Engineer: An arginine stands out among the leucines and phenylalanines at this site on the target, an SseB family protein from Curtobacterium. The binder is a nanobody, numbered sequentially along its chain.

The target sequence is: MEQLILEGRAGRADQFVVADAVWNTPIAVSSATPAKGFEDLAPVLFDRDGTPMVAAFSDPRRIGEVGEKAGYFLLMTGGELFRRLRPEFGVVLNPRTFELGMEFLPTSIADYIRRLG

The starting binder is: DVQLVESGGGLVQPGGSLRLSCAYSGSRFSPNAVDWYRQAPGKERELVAGITPDVFSPADSTNYADSVKGRFTISRDSAKNTVYLQMNSLKPEDTAVYYCNARVNRRSGPSYYWGQGTQVTVSS

The two are predicted to dock like this:
């Protein structure tokens, strides 16, 4: 998945192909507290100009890049996350790793659910 | 510029109730969490209650210090950019300055915003 993200950001891979890979691949959804499932998840949110963005990571090892967190997470595919989110939330993938960073705005998530779901 | 303003403090008898408000204004932002802290004279500031949005359901996630569980309720009204702390069955040991705090995560780094505080005094 990460190589495909790099290719997408370089303009060498189609954005839909990258989104399809995220949809079908496990990502680590950051949690402020230990989580066993969706009911226990305490998602870490980032602010994008007033849009709340759920923080997720292509690899759990990248969670520690913030340095101060215990690194709790829940694994799910991008599709599992997108389908469950309330419509006002976006997702930020790899928020602290510039070259692997991706943002999925709420409107983009709605489109991917329609197209990939 | 982001500002947090607490209100609703005052003098109340033991067993009474107060509702605190934390209104935030300025630039648009989405806090990761909004917390209430309190500080009594001669003591360290302590967490009282926190609220975070639940991203999967309309019910917010809340947490409470053991000393206030069952007596205090934190809630929010997103349309008004306001977080509330309903304080019931107040005791003299609840006397403190109450502060709200917002943590905002940005890709450039975290930001923390504190209000000026509101005094709560529980006395006969």
């Amino acid at each position: 998945m990460e190589q495909l993200i790099l290719e997408g950001r370089a303009g060498r891979a189609d954005q839909f192909v990258v989104a399809d890979a995220v949809w079908n691949t496990p990502i680590a959804v950051s949690s402020a507290t230990p989580a066993k499932g969706f009911e226990d998840l305490a998602p870490v949110l980032f602010d994008r100009d007033g849009t709340p963005m759920v923080a997720a990571f292509s690899d759990p090892r990248r969670i520690g890049e913030v340095g101060e967190k215990a690194g709790y997470f829940l694994l799910m595919t991008g599709g599992e996350l997108f389908r469950r989110l309330r419509p006002e939330f976006g997702v930020v993938l790899n928020p602290r790793t510039f070259e692997l960073g991706m943002e999925f705005l709420p409107t983009s998530i709605a489109d991917y659910i329609r197209r990939l779901g | 510029d982001v500002q947090l303003v607490e209100s609703g403090g005052g003098l109340v008898q033991p067993g009474g109730s107060l509702r605190l408000s934390c209104a935030y204004s300025g630039s648009r932002f989405s806090p990761n969490a909004v917390d209430w802290y309190r500080q009594a004279p001669g003591k360290e500031r302590e967490l009282v209650a926190g609220i975070t949005p639940d991203v999967f359901s309309p019910a917010d996630s809340t947490n409470y210090a053991d000393s206030v569980k069952g007596r205090f309720t934190i809630s929010r009204d997103s349309a008004k950019n306001t977080v509330y702390l309903q304080m019931n069955s107040l005791k003299p040991e609840d006397t403190a300055v109450y502060y709200c705090n917002a943590r905002v995560n940005r890709r450039s780094g975290p930001s923390y915003y504190w209000g000026q505080g509101t005094q709560v005094t529980v006395s006969s």

Analyst: That arginine is target R84, which binder F56 meets along with target F38, L41, L81 and L85. CDR1 and CDR3 reach the target strand around L45 and D47. All structures and binding effects here are computational predictions, with no experimental measurements behind them.

Engineer: Where does P53->I + F56->R stand relative to the start?

Analyst: Far behind in predicted binding, with no reliable pose. In CDR2, P53 lies against target L45 and F89, while F56 occupies the largely hydrophobic patch. Putting a positive charge there, near target R84, is a plausible cause, though the changes are not separated.

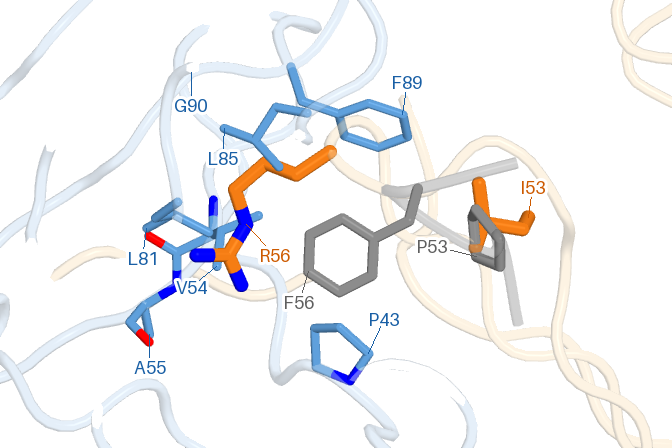
F56->R and P53->I overlaid on the earlier pose near target L81, L85 and F89, with old side chains gray, new ones orange and target residues blue. Throughout, dashed lines are the polar contacts of just the one model drawn; the discussion ignores those that don't recur across predictions.

Engineer: Would you expect S30->I + V55->P to destabilise the complex?

Analyst: No, it is likely stabilised, and this becomes the working design. In CDR1, I30 keeps serine's backbone hydrogen bond to target D47. P55 gives up target L85 but retains P43, V54, F89 and the backbone bond with R86, perhaps stiffening CDR2 in a useful shape. Binder R28 also gains a hydrogen bond to the backbone of target D49.

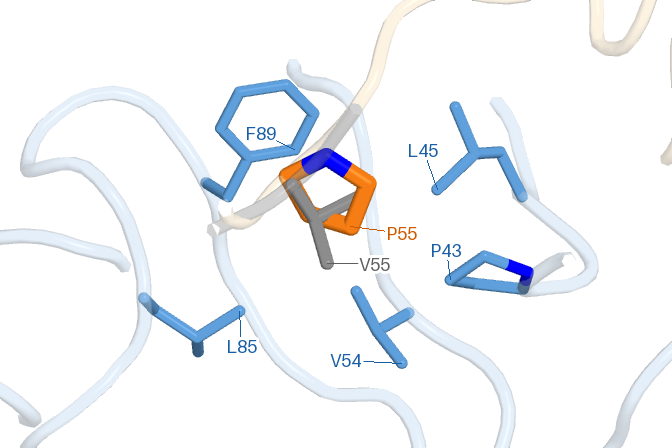
V55->P among target P43, V54, L85 and F89.

Engineer: Weaker or stronger: the binder with D54->E + G109->P?

Analyst: Much weaker, by prediction. E54 keeps the backbone bond to target R86, and CDR3 position 109 still only grazes target R96. Elsewhere, binder R28 loses its bond to target D49, and binder R107 its packing against target P95. Proline may distort CDR3, but the local contacts explain little.

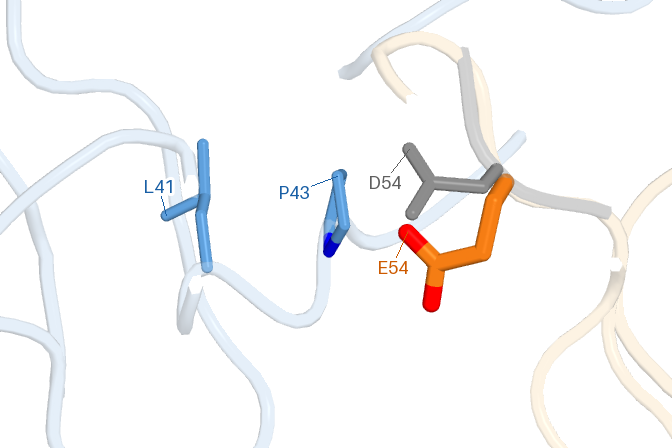
D54->E near target L41 and P43.

Engineer: What's the effect of R28->S + S57->G + R107->P on binding?

Analyst: Strongly negative, as modelled. In CDR3, R107 makes a salt bridge with target E103 and hydrogen bonds with P95 and R96, whereas proline just rests against target F46. S28 trades the bond to target D49 for one with G50, and position 57 stays marginal. Losing the arginines' polar contacts probably hurts.

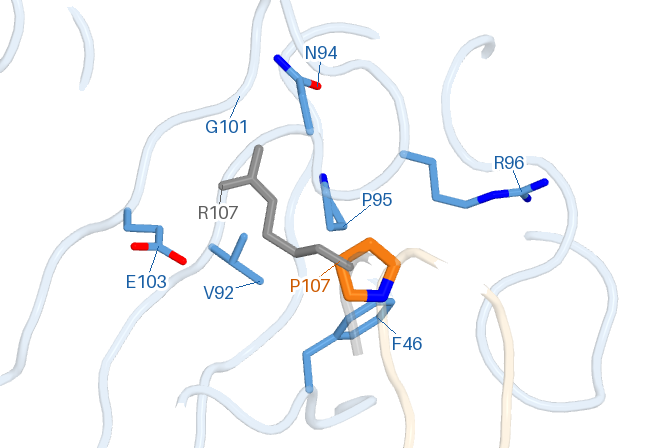
R107->P near target F46, P95, R96 and E103.

Engineer: How does I30->M + F56->E compare with the working design?

Analyst: It is predicted to fall far behind, without a dependable pose. Methionine could plausibly replace isoleucine against target G50 and P52. Glutamate in the aromatic ring's hydrophobic seat is the likelier problem, even with target R84 nearby.

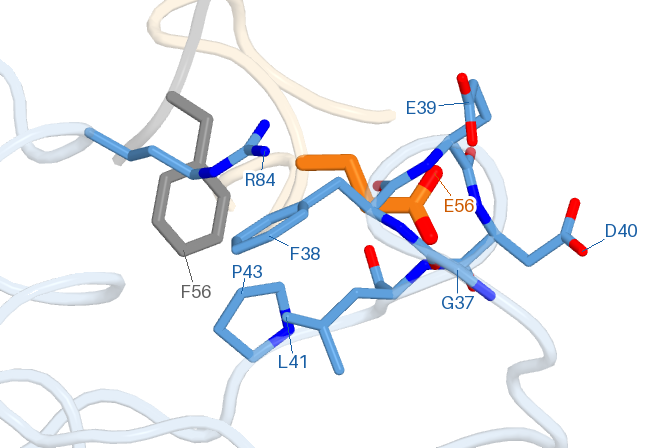
F56->E overlaid on the earlier pose near target F38, L41 and R84.

Engineer: Should P55->A + G109->M destabilise the complex?

Analyst: Yes, it likely does. A55 holds the backbone bond with target R86 but no longer reaches V54, while M109 only brushes target R96, as glycine does. Alanine may underfill the space that proline occupies.

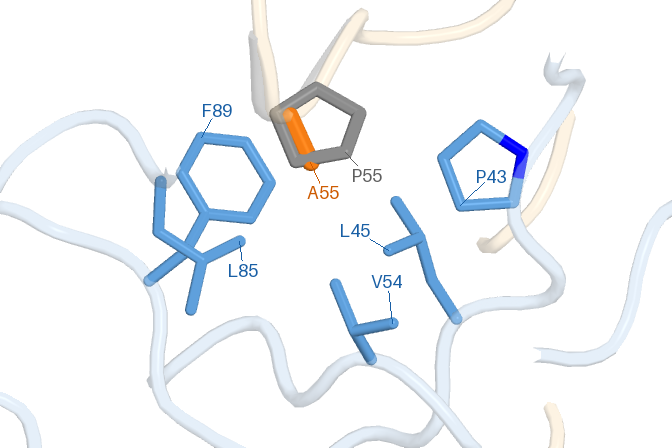
P55->A among target P43, V54 and F89.

Engineer: Is the binder weaker or stronger with R28->S + F29->Y + R107->P?

Analyst: The prediction is much weaker. P107 forfeits the salt bridge to target E103, S28 loses the bond to target D49, and position 29 remains peripheral. Binder I30 and R106 also drop their backbone bonds to target D47 and R96. Removing both arginines again seems to loosen this pose.

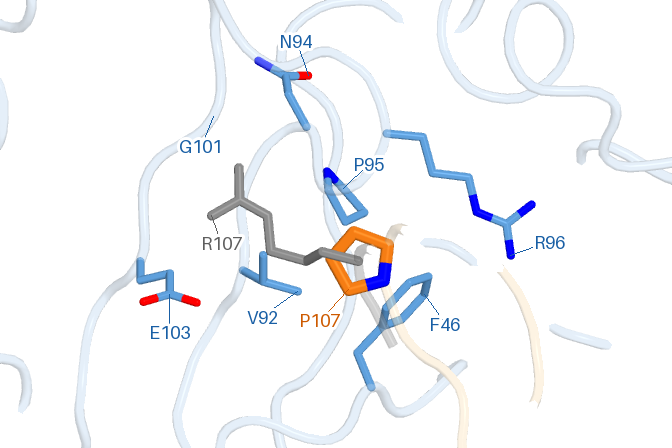
R107->P beside target P95, R96 and E103.

Engineer: What does P55->I + F56->Y + N105->F do to binding?

Analyst: Negative, and heavily so in the prediction, which settles on no pose. The changes add bulk at both hydrophobic CDR2 contacts and remove the CDR3 asparagine that bonds to the backbone of target L45. Any of them could be responsible.

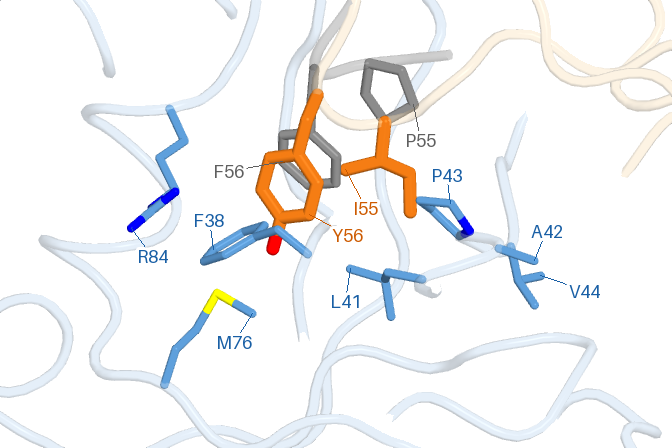
P55->I and F56->Y overlaid on the earlier pose near target F38, P43 and R84.

Engineer: Where does F29->Y + P53->V + S57->G stand?

Analyst: Far ahead in predicted binding, so it is the new working design. The pose shifts. Y29 now lies against target V44 and F46, and V53 reaches target F89 as well as L45, while G57 hardly touches the target. CDR1 gives up target D49, and binder R28 and I30 pair backbone to backbone with target D47 and L45. That pairing along a strand may explain the gain. Y29 and G57 each appear in an earlier losing mutant, so context seems to matter.

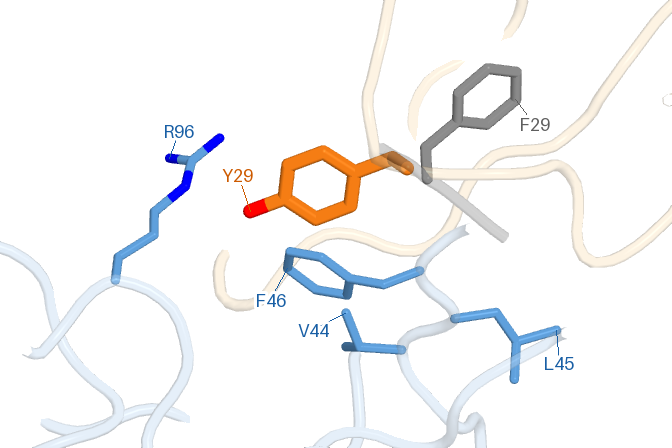
F29->Y near target V44 and F46, with the old binder overlaid on the new pose.

Engineer: Do you expect P31->A + D54->G to destabilise the complex?

Analyst: Yes, it is likely destabilised a great deal. Position 31 loses its faint touch on target L45, and binder I30 leaves target F46, although G54 still bonds to target R86. Such small losses hardly explain the outcome, but both changes could make their loops floppier.

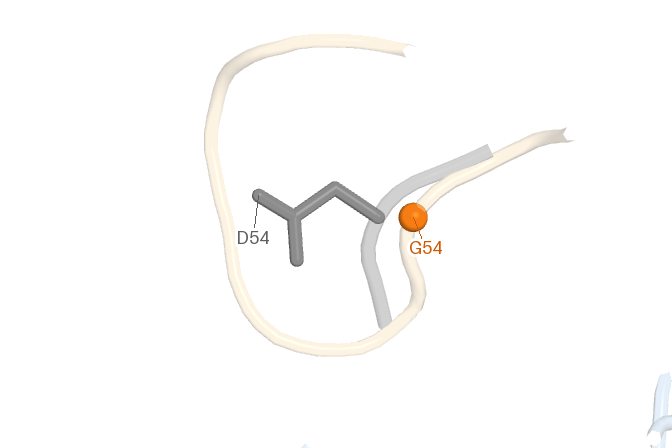
D54->G, with no target residue close enough to be drawn.

Engineer: Weaker or stronger with R28->K + P55->R?

Analyst: Much weaker by prediction, with no trustworthy pose. Lysine preserves the charge of R28, which bonds to the backbone of target D47. The harsher change puts a long, charged side chain where proline nestles against target P43, V54 and F89.

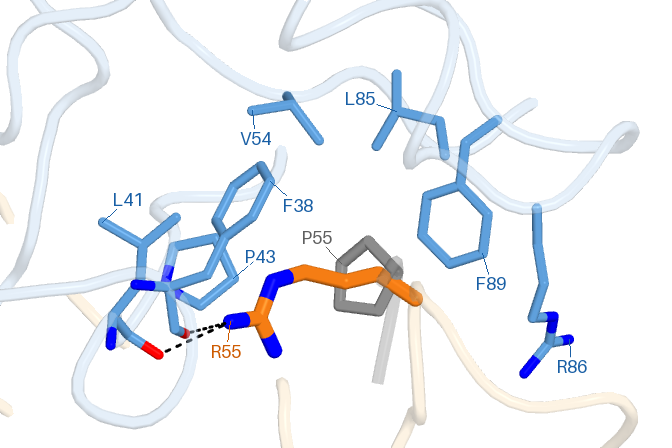
P55->R among target P43, V54, R86 and F89.

Engineer: What's the effect of Y29->M + I30->W + G109->I?

Analyst: Strongly negative, as computed. M29 loses target V44. W30 keeps the backbone pairing with target L45 but leaves F46 for G50 and T51, while I109 only skims target A32. Binder F56 also slips off target P43, so the tryptophan may be nudging the interface out of place.

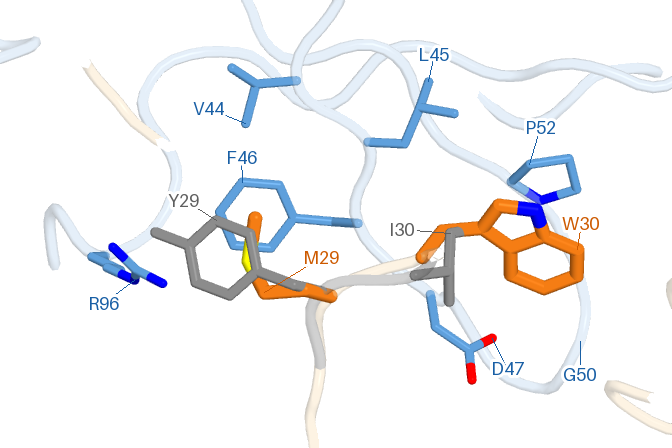
I30->W and Y29->M along target V44, L45, F46 and P52.

Engineer: Where does P55->R + F56->A fall relative to the working design?

Analyst: Far behind it in predicted binding, and no convincing pose emerges. Alanine cannot span target F38, L41, L81 and L85 as phenylalanine does, and arginine brings charge to proline's nonpolar seat. Both probably undermine the grip of CDR2.

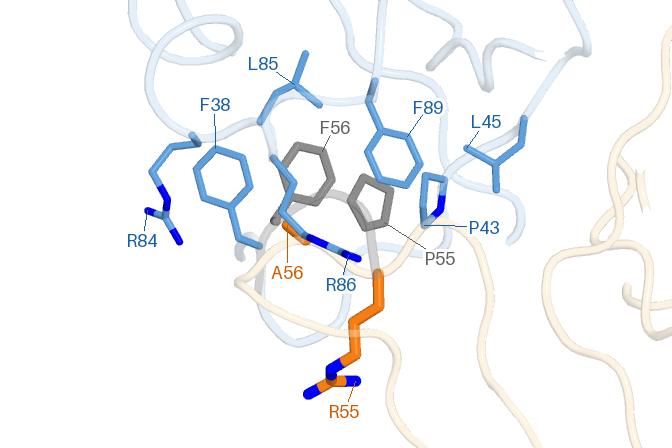
P55->R and F56->A overlaid on the earlier pose near target F38, L85 and F89.

Engineer: Would F56->Q + N105->V destabilise the complex?

Analyst: Yes, severely, according to the prediction. Q56 touches only target F38 and E39, abandoning the leucines. In this pose N105 bonds to the backbone of target A42 and P43, which valine's side chain cannot do. Binder R107 also loses the salt bridge it now has with target E65.

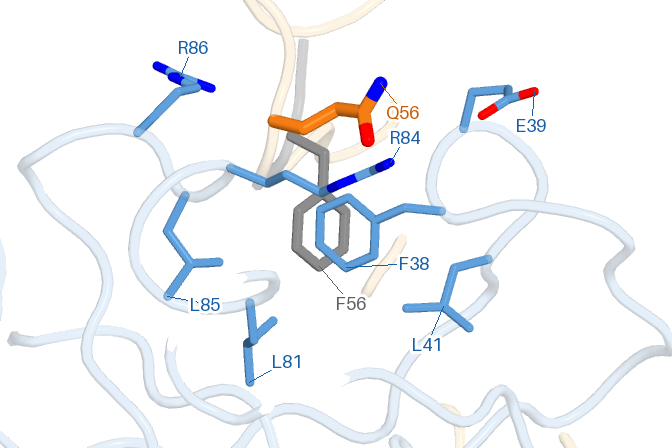
F56->Q near target F38, E39, L81 and L85.

Engineer: Does I30->N + N105->F + P110->W make a weaker or stronger binder?

Analyst: A much weaker one, as modelled. N30 retains its backbone pairing but sheds the packing against target L45, F46 and P52. F105 gains target A70 while losing asparagine's hydrogen bonds, and W110 in CDR3 leans on target A32. The new aromatic contacts apparently fail to repay those losses.

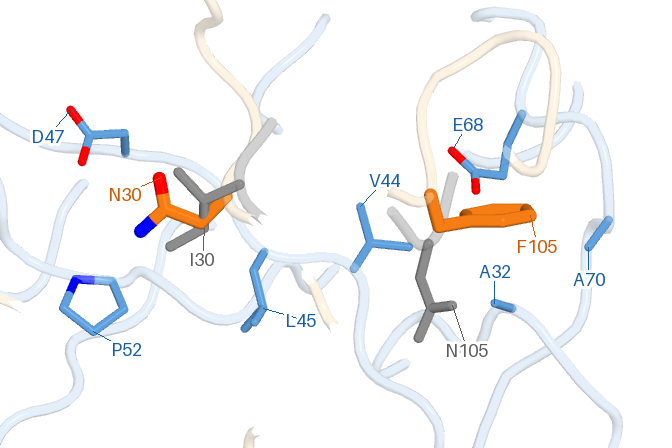
I30->N and N105->F near target A32, V44, L45 and P52.

Engineer: And the effect of D54->R + R107->P?

Analyst: Positive, by prediction, and both changes enter the working design. R54 keeps the backbone bond to target R86. P107 gives up the salt bridge with target E65, but settles against V44 and I63 and removes a positive charge near target R96. Binder F56 gains target V54, and framework A79 bonds with target G50. The earlier P107 mutants have a different pose and also lack R28, which may explain the contrast.

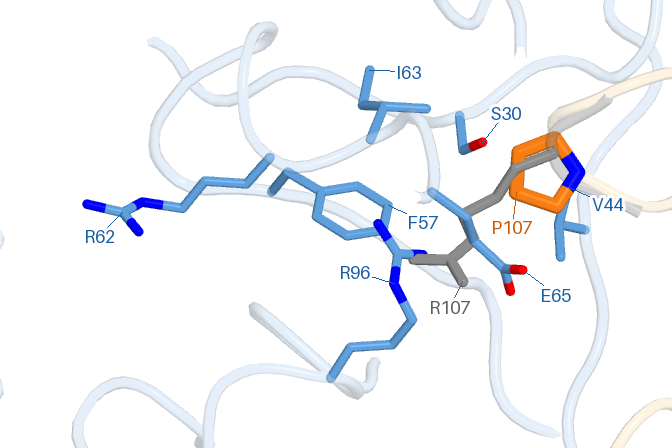
R107->P near target V44, I63, E65 and R96.

Engineer: Where does Y29->R + S108->Y stand?

Analyst: About level with the working design in predicted binding, so it is not adopted. R29 covers target V44 and F46, as tyrosine does. Y108 goes from serine's glancing contact to lying along target G64, E68 and K69, with a bond to the backbone of E65. Binder P107 loses target V44, so gains and losses may cancel.

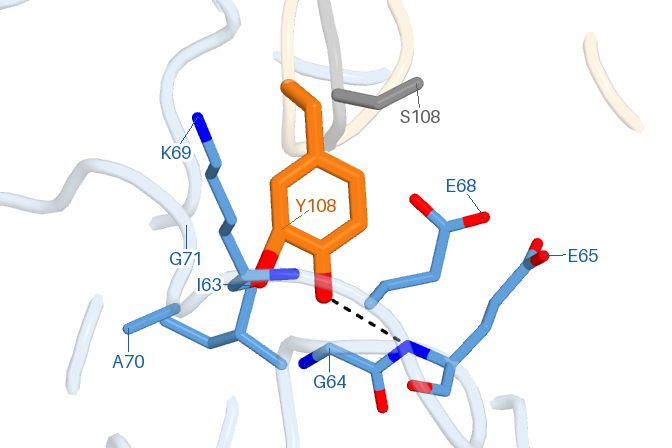
S108->Y beside target G64, E65, E68 and K69.

Engineer: Would you expect P55->Q + F56->E to destabilise the complex?

Analyst: Yes, it is likely destabilised badly, and the pose becomes uncertain. The original pair covers the hydrophobic surface from target F38 across to F89. A polar amide and an acid would probably be costly to bury there.

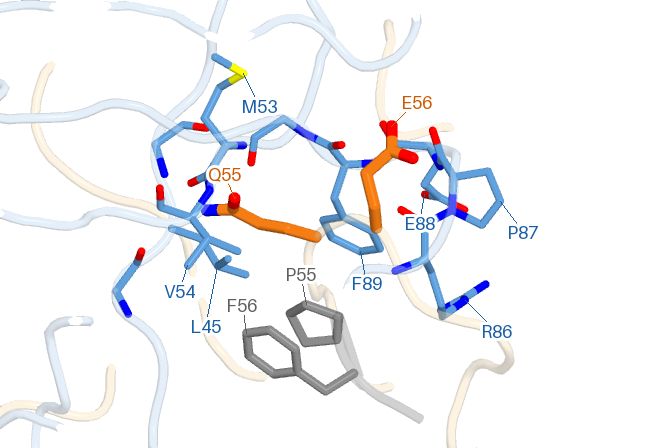
F56->E and P55->Q overlaid on the earlier pose near target V54, R86 and F89.

Engineer: Which design comes out best overall?

Analyst: The one carrying F29->Y + S30->I + P53->V + D54->R + V55->P + S57->G + R107->P. It is predicted to bind far better than the start, with a confidently modelled interface.

Its sequence is: DVQLVESGGGLVQPGGSLRLSCAYSGSRYIPNAVDWYRQAPGKERELVAGITVRPFGPADSTNYADSVKGRFTISRDSAKNTVYLQMNSLKPEDTAVYYCNARVNRPSGPSYYWGQGTQVTVSS

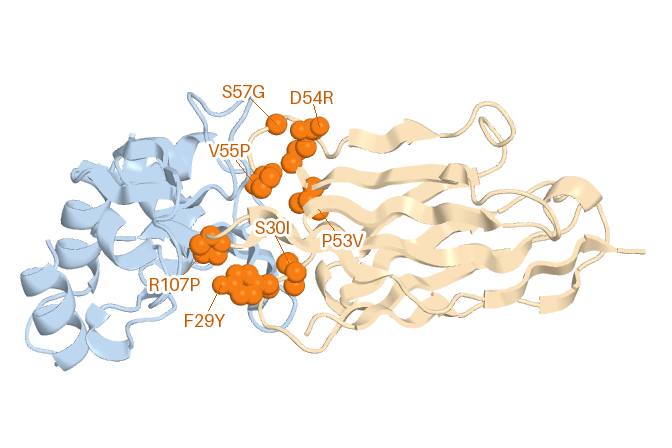
The whole final complex, with the target pale blue, the binder pale orange and side chains that differ from the start as orange spheres.

Engineer: So what does this target want from a binder?

Analyst: The predictions favor a hydrophobic CDR2: phenylalanine at 56 against target F38, L41, L81 and L85, compact proline at 55 against P43, V54 and F89, and valine at 53 against L45 and F89. Positions 54 and 55 hold target R86 through their backbones, and framework D60 adds a salt bridge to it.

In CDR1, they favor backbone pairing from 28 and 30 to target D47 and L45, with isoleucine at 30. Position 29 suits a side chain that covers target V44 and F46, as tyrosine or arginine can. In CDR3, they favor asparagine at 105 to bond with the target backbone and, in the shifted pose, proline at 107 against target V44 and I63.

Changes always come in groups, so individual credit remains an inference. Still, the predictions argue against replacing F56, N105 or G109, putting long or polar side chains at 55, or using tryptophan or asparagine at 30.